# Mutating a nanobody against Vibrio ToxS

This site on the Vibrio transmembrane regulatory protein ToxS is largely helical, and it mixes nonpolar side chains with acidic ones. A binder has to cover the greasy parts without stripping water from charged groups and leaving them unpartnered.

Target sequence: MLNKRIAYFLLAVSVLFSSWIYWGTDLKTKQTLTSREWYTNTVFIASREAGKAMPELSEISKIHGRDTLKFLPNGSYIKASVMNFYDQKHEMFMEMELSESGQWELSDNYLLVHPDNVVDTTPNKAGRSFSDEQMGVIKELYMLDAQESKRIDIINNTSILLTSLDHGSIILSSN

Starting nanobody (VHH): EVQLVESGGGLVQAGGSLRLSCVASGITFPRIFMAWYRQPPGNERDWVATIARSRIRYADSVKGRFTVSRDNAKNTLYLQMNSLEPEDTATYYCWDAKRHIWGQGTLVTVSS

This is the structural model for those sequences.
């Protein structure tokens, strides 16, 4: 009975300490993510089987993407992608710009991304464009890749490693 | 690791039906962009059907006779083959487009 005030104090300190540990690690990662724009490069190489299964993509041998990501504190994000498409002779024949927006969450060093919208923002001066069927397949593949949860590892103040659970890592870089 | 296992093949009379199954397993499941291929004896592997998130496509040789469907609860892709012809005799494979992973195949033999 003499220790009731001490017990309540220790409980309060324990609750505060647990809350600090629980939220403190995610808070630093969130501040890093939202403090700047991030840049990355990706390369996708198409197989012969992919060309047969998806005739809409049969002229493409490689896609080289350059992405800019902005994570907003309100839990939304914006991604701007510039994609260069290469034909079977390995010559670039198309450049496309996509704008993606959606929601993001961070939990226990895993980044979860939920795309809401992907819009073709290619300037009118770009010349050629994909057919509606080709664009539909490209957007579906793009959305599929974007939906994977990824482990976040902060390398330094200007570099973050994102690792897919089943393969592949990408580096987000900042100036 | 992702694994694809086909089943349901066997011997069937011309005009008969079979349903093939492809079960996908592993921590990361390839559910959205998949295809069926077949390899006739002594020939190259040939495309049969594709199922993507919102799209299903068939080779002309099987259109109207084969149907692709998916059961997400069982992580299973199906190929319903009706009105089978001896020319449909082949080993059938499922394929994950994103990861370029093949199953081991299931043999279908259509006798006249």
């Amino acid at each position: 009975m003499l220790n009731k005030r001490i017990a309540y104090f220790l409980l309060a300190v324990s609750v505060l300490f647990s809350s600090w540990i629980y939220w403190g690690t995610d808070l630093k990662t969130k501040q890093t993510l939202t403090s700047r724009e991030w840049y990355t490069n990706t390369v996708f190489i198409a197989s012969r089987e992919a060309g047969k299964a998806m005739p809409e993509l049969s002229e493409i041998s490689k896609i080289h993407g350059r992405d800019t990501l902005k994570f907003l504190p309100n839990g939304s994000y914006i991604k701007a992608s510039v994609m260069n498409f290469y034909d079977q002779k390995h010559e670039m024949f198309m450049e496309m710009e996509l704008s993606e927006s959606g929601q993001w969450e961070l939990s226990d060093n895993y980044l979860l991304v939920h795309p809401d919208n992907v819009v073709d923002t290619t300037p009118n001066k770009a010349g050629r464009s994909f057919s509606d069927e080709q664009m539909g397949v490209i957007k579906e593949l793009y959305m599929l890749d974007a939906q994977e949860s990824k482990r976040i590892d902060i390398i330094n103040n200007t570099s973050i490693l994102l690792t897919s659970l089943d393969h592949g890592s990408i580096i987000l870089s900042s100036n | 690791e992702v694994q694809l296992v086909e089943s349901g093949g066997g011997l069937v009379q011309a005009g008969g039906s079979l349903r093939l199954s492809c079960v996908a397993s592993g921590i990361t499941f390839p559910r959205i962009f998949m295809a069926w291929y077949r390899q006739p004896p002594g020939n190259e592997r040939d495309w049969v059907a594709t199922i993507a998130r919102s799209r299903i496509r068939y080779a002309d040789s099987v259109k109207g006779r084969f149907t692709v469907s998916r059961d997400n609860a069982k992580n299973t892709l199906y190929l319903q083959m009706n009105s089978l012809e001896p020319e449909d005799t082949a080993t059938y494979y499922c394929w994950d487009a994103k990861r370029h992973i093949w199953g081991q195949g299931t043999l279908v033999t259509v006798s006249s």

All structures and outcomes here are computed by structure prediction rather than measured. Numbering runs sequentially along each chain and follows no antibody scheme.

In the starting model, the binder's F33 rests on target M54, V137 and L141, while its K98 and R99 pair with target acids. Each step mutates the parent sequence, meaning the best design so far, and is judged against it.

## Step 1: S54E/A97F

On a quick pass, S54E/A97F seems to help predicted binding. In CDR3, A97 has no steady contact, whereas F97 reaches target F44, A50, M54, L57 and L141. In CDR2, E54 gives up the serine's hydrogen bond to target E140. Covering the nonpolar patch is the likelier benefit, though neither mutation is tested alone. Both enter the parent sequence.

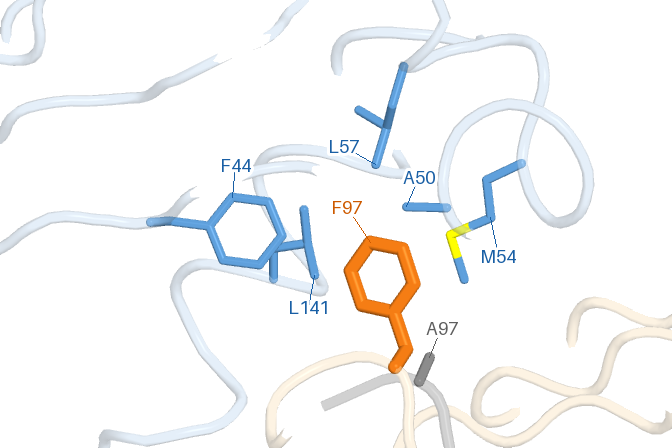
A97F beside target F44, A50, M54, L57 and L141, with the old side chain gray, the new one orange and the target's residues blue. In every panel, a dashed line is a polar contact in that particular model; a bond that most other predictions lack is treated as absent in the text.

## Step 2: R31S/A35L

With R31S/A35L, the nanobody is predicted to bind far more loosely. Both CDR1 residues only graze the target beforehand, R31 near L144 and E148, and A35 near A53. The variant cannot be placed with confidence, and such faint contacts do not explain why. The pair is dropped.

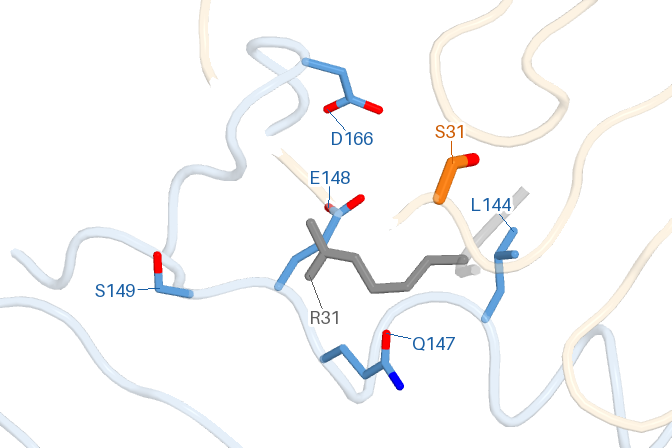
R31S near target L144, Q147, E148 and D166.

## Step 3: F33Y/F97S

F33Y/F97S is expected to weaken the complex greatly, and no reliable pose emerges. In the parent sequence, both phenylalanines lie against target M54 and L141. Serine removes one ring and tyrosine adds a hydroxyl to the other, so either could spoil this greasy contact. Both phenylalanines stay.

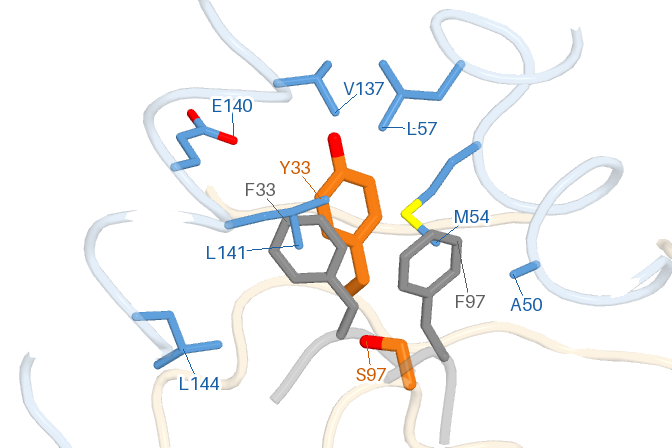
F33Y/F97S among target A50, M54, L57, L141 and L144.

## Step 4: T50A/R57Q

T50A/R57Q seems to hurt predicted binding badly, leaving the pose uncertain. In CDR2, T50 and R57 both hydrogen-bond to the backbone of target A53, and R57 forms a salt bridge with target E56. A hydroxyl and a charge vanish together, so the blame cannot be divided. Neither mutation is kept.

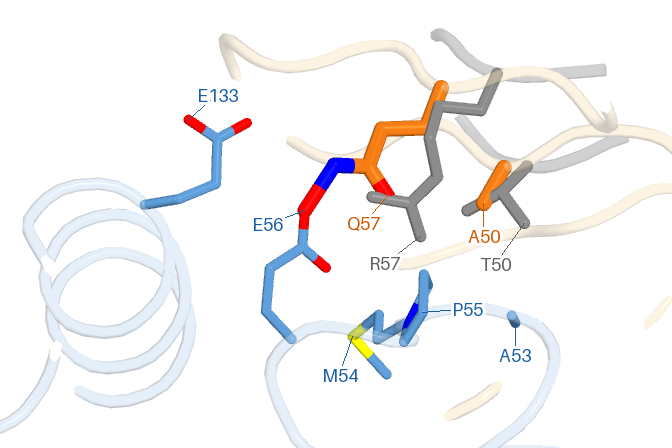
T50A/R57Q beside target A53, M54, P55 and E56.

## Step 5: T50Q

T50Q alone gives a much looser predicted binder, with no dependable placement. Glutamine can still hydrogen-bond, but it is longer than threonine. That suggests the space against target A53 is sensitive to shape, and polarity is not enough. T50 remains.

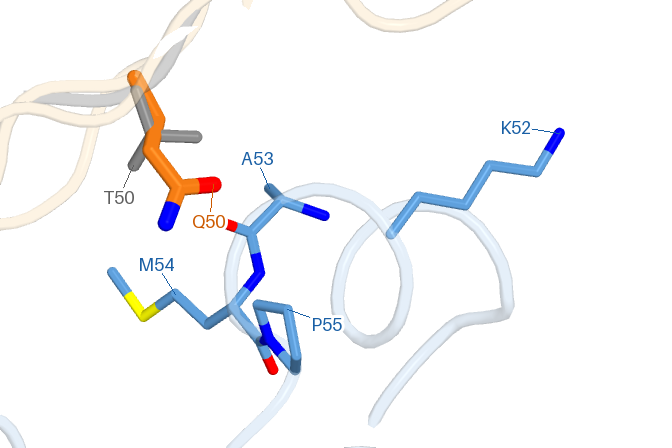
T50Q, laid onto the earlier design's pose, near target K52, A53, M54 and P55.

## Step 6: I27Q/W95M

I27Q/W95M is expected to leave the complex much weaker. In CDR1, I27 only brushes target D166, while W95 in CDR3 lies across target E49 and A50. The variant has no trustworthy pose, plausibly because flexible methionine cannot replace a broad, flat ring, though I27Q may contribute. Both are discarded.

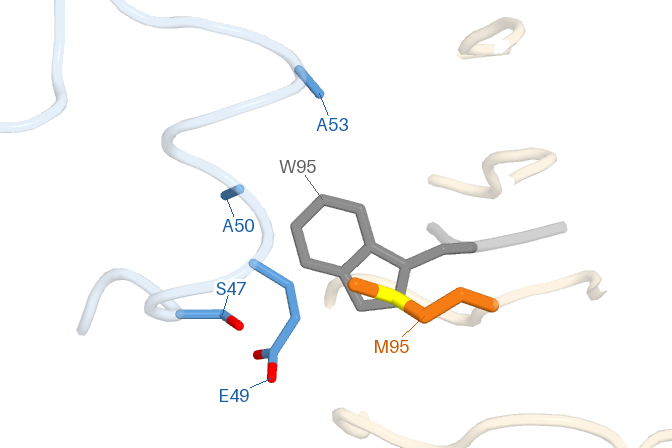
W95M near target S47, E49, A50 and A53.

## Step 7: G26D/F97Q

G26D/F97Q seems to damage predicted binding severely, and the model settles on no clear arrangement. Glutamine puts a polar amide where F97 covers the nonpolar patch. G26D adds an acid at a CDR1 position that skims target D166, inviting repulsion. Either could be responsible, and the parent sequence stands.

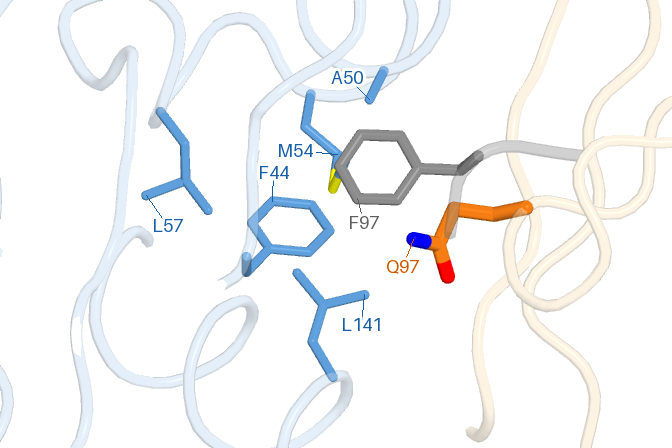
F97Q facing target F44, A50, M54, L57 and L141.

## Step 8: A52E/R57K

A52E/R57K is predicted to bind more loosely, without a well-defined pose. In CDR2, A52 sits at the edge of target E140, so glutamate may bring like charges together. Lysine keeps the charge of R57 but may not reproduce its contacts with target A53, P55 and E56. The pair is set aside.

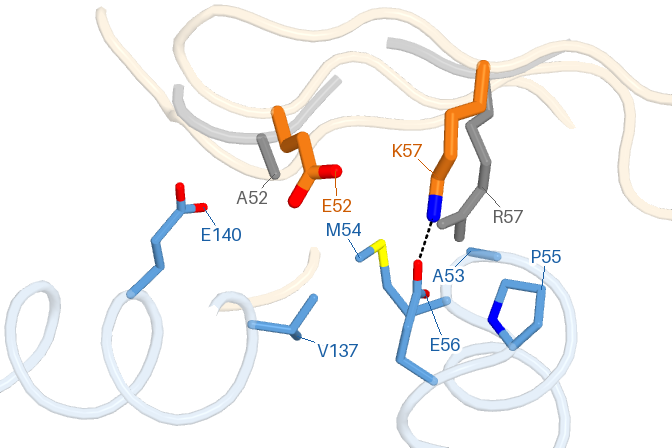
A52E/R57K near target A53, P55, E56 and E140.

## Step 9: R31N/A52L

R31N/A52L is expected to strengthen the complex greatly. R31 only skirts the target, whereas N31 settles against its L144. Leucine extends binder position 52 onto target M54, E140 and L144, and the binder's F33 and R53 also gain contacts. A closer fit over the helices is the probable cause, with the credit unresolved between the two. Both are carried forward.

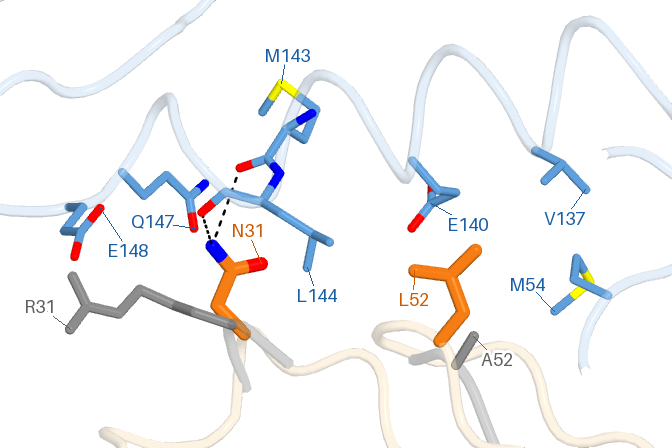
R31N/A52L near target M54, V137, E140, M143 and L144.

## Step 10: F33V/R99L

F33V/R99L seems to cut predicted binding sharply. V33 still touches target M54, L141 and L144 but no longer reaches target A53 or L57. L99 stays against target D166 without the salt bridge, and the binder's K98 loses its pairing with target D145. Both packing and charge pairing suffer, and the mutations are rejected.

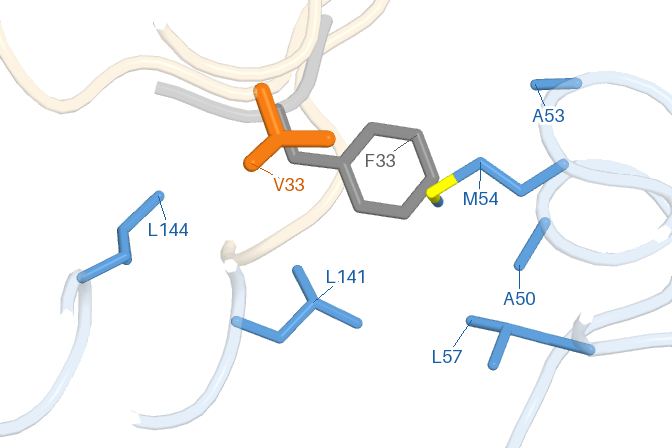
F33V among target A53, M54, L57, L141 and L144.

## Step 11: R57T

With R57T, the nanobody is predicted to bind more tightly. The arginine's salt bridge to target E56 becomes a threonine hydrogen bond. The binder's W47 now meets target P55, and its R55 bonds to the backbone of target E133, although F33 and L52 each give up some packing. The short side chain may let its neighbors settle better, and a charge appears unnecessary here. R57T joins the parent sequence.

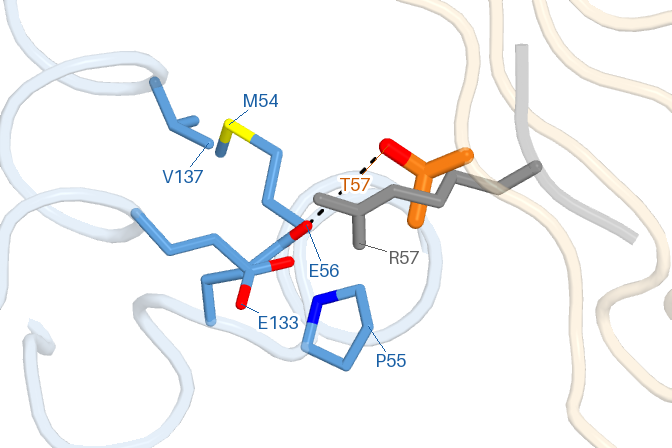
R57T near target M54, P55, E56 and E133.

## Step 12: T50P/F97L

T50P/F97L is expected to weaken the complex severely, and the pose becomes unreliable. Proline lacks the hydroxyl that T50 offers the backbone of target A53, and it may distort the binder's strand. Leucine stays nonpolar but offers less surface than F97 to target F44, A50 and L144. The effects cannot be separated, and neither mutation is retained.

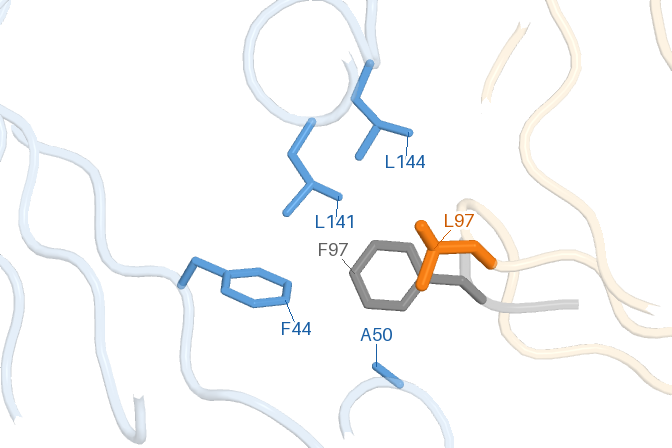
F97L beside target F44, A50, L141 and L144.

## Step 13: L52F/F97Y

L52F/F97Y seems to hurt predicted binding. F52 adds contacts with target M54 and V137, and Y97 hydrogen-bonds to target D145. However, Y97 leaves target F44, and the binder's N31 loses the hydrogen bonds it makes in the parent sequence to the backbone of target L144 and A146. The extra bulk may shift the fit, costing more than it adds. L52 and F97 stay.

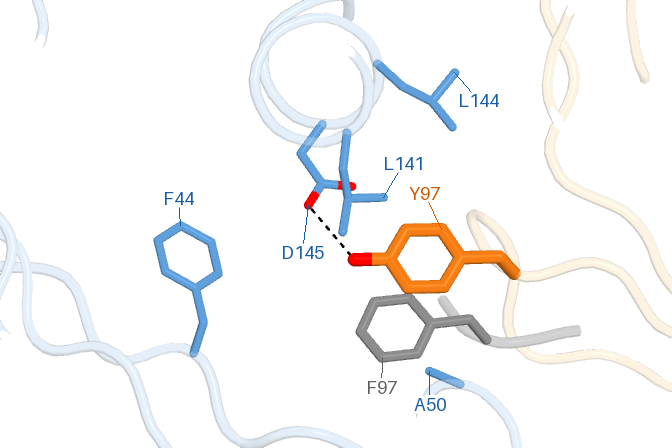
F97Y near target F44, A50, L141, L144 and D145.

## Step 14: N31W/T50L

N31W/T50L makes a looser binder in the model. W31 holds no steady contact, forfeiting the asparagine's backbone hydrogen bonds. L50 lies against target A53 and M54 but loses the bond to that alanine's backbone. New nonpolar contacts apparently fail to repay these losses, and the pair is dropped.

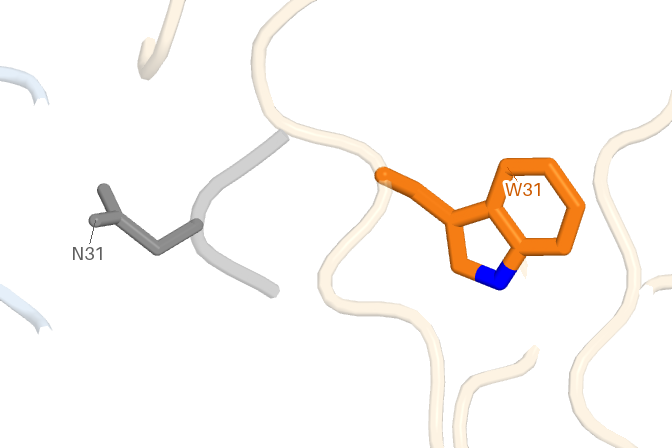
N31W, with the old binder laid onto the new pose and no target residue close enough to draw.

## Step 15: N31V

N31V is expected to weaken the complex greatly. Valine has no amide and loses the contacts with target L144 and A146. The binder's R53 also slips off target M143 and L144, while its I32 moves onto L144. This single mutation suggests that asparagine helps seat the surrounding loops, so N31 is kept.

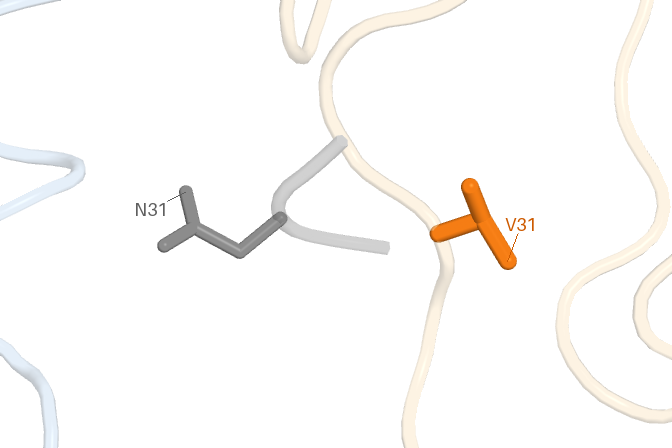
N31V, with the old binder laid onto the new pose and no target residue near enough to show.

## Step 16: T28E/N31V

T28E/N31V seems to reduce predicted binding heavily. Position 28 in CDR1 makes no lasting contact as either residue, and V31 again loses its hold on target L144 and A146. N31V alone could account for the result, and the glutamate offers no rescue. The parent sequence is unchanged.

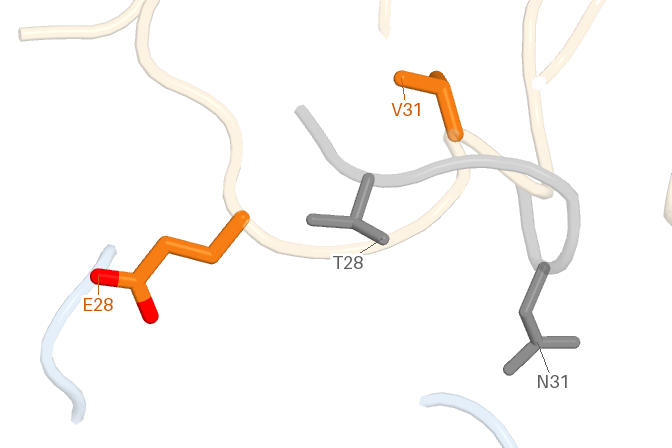
T28E/N31V, with the old binder laid onto the new pose and no target residue within drawing range.

## Step 17: E54Q/R99Y

E54Q/R99Y is predicted to bind about as well as the parent sequence. Binder position 54 only grazes target E140 either way. Y99 rests on target D166 without a salt bridge, while the binder's R55 gains one with target E133. The R99 charge thus looks replaceable in this context, which points toward F33V as the costlier mutation in step 10. Neither change is adopted.

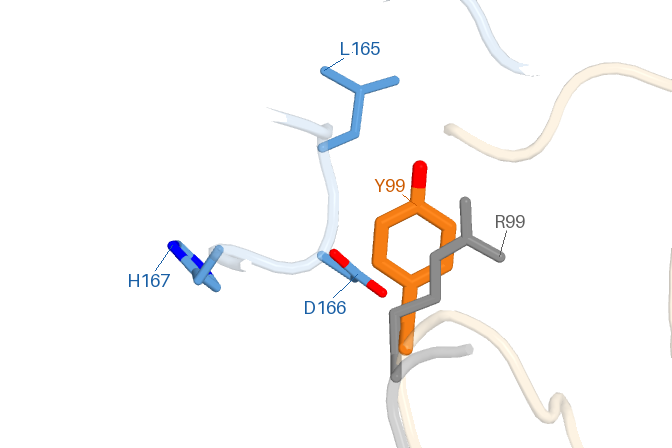
R99Y beside target L165, D166 and H167.

## The resulting design

The best design comes from step 11 and carries R31N/A52L/S54E/R57T/A97F. It has a confidently modelled interface and is predicted to bind far better than the starting nanobody.

Final sequence: EVQLVESGGGLVQAGGSLRLSCVASGITFPNIFMAWYRQPPGNERDWVATILRERITYADSVKGRFTVSRDNAKNTLYLQMNSLEPEDTATYYCWDFKRHIWGQGTLVTVSS

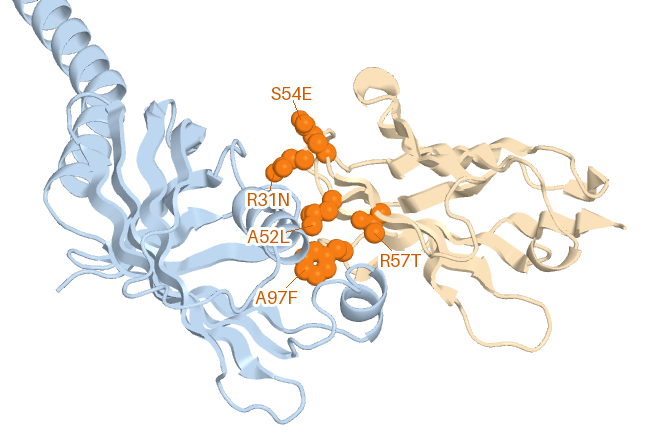
The final complex, with the target pale blue, the binder pale orange and side chains that differ from the start as orange spheres.

## What this target wants

The predictions favor a nonpolar center. The binder's F33 and F97 cover target F44, A50, M54, L141 and L144, with L52 alongside and W95 over target E49 and A50. Every variant that alters these residues fares worse, though always with a second mutation present.

Around that center, they favor compact polar side chains: N31 against the backbone of target L144 and A146, T50 against the backbone of target A53, and T57 at target E56. Single mutations support each choice. The binder's R53 and K98 pair with target E140, D145 and E148, and framework residues Y37 and W47 extend the interface, but none of these is tested. Binder positions 54 and 99 appear more tolerant.

The models argue against shrinking the central rings or making them polar, putting nonpolar side chains at binder position 31, replacing T50, and, more tentatively, placing an acid at binder position 52.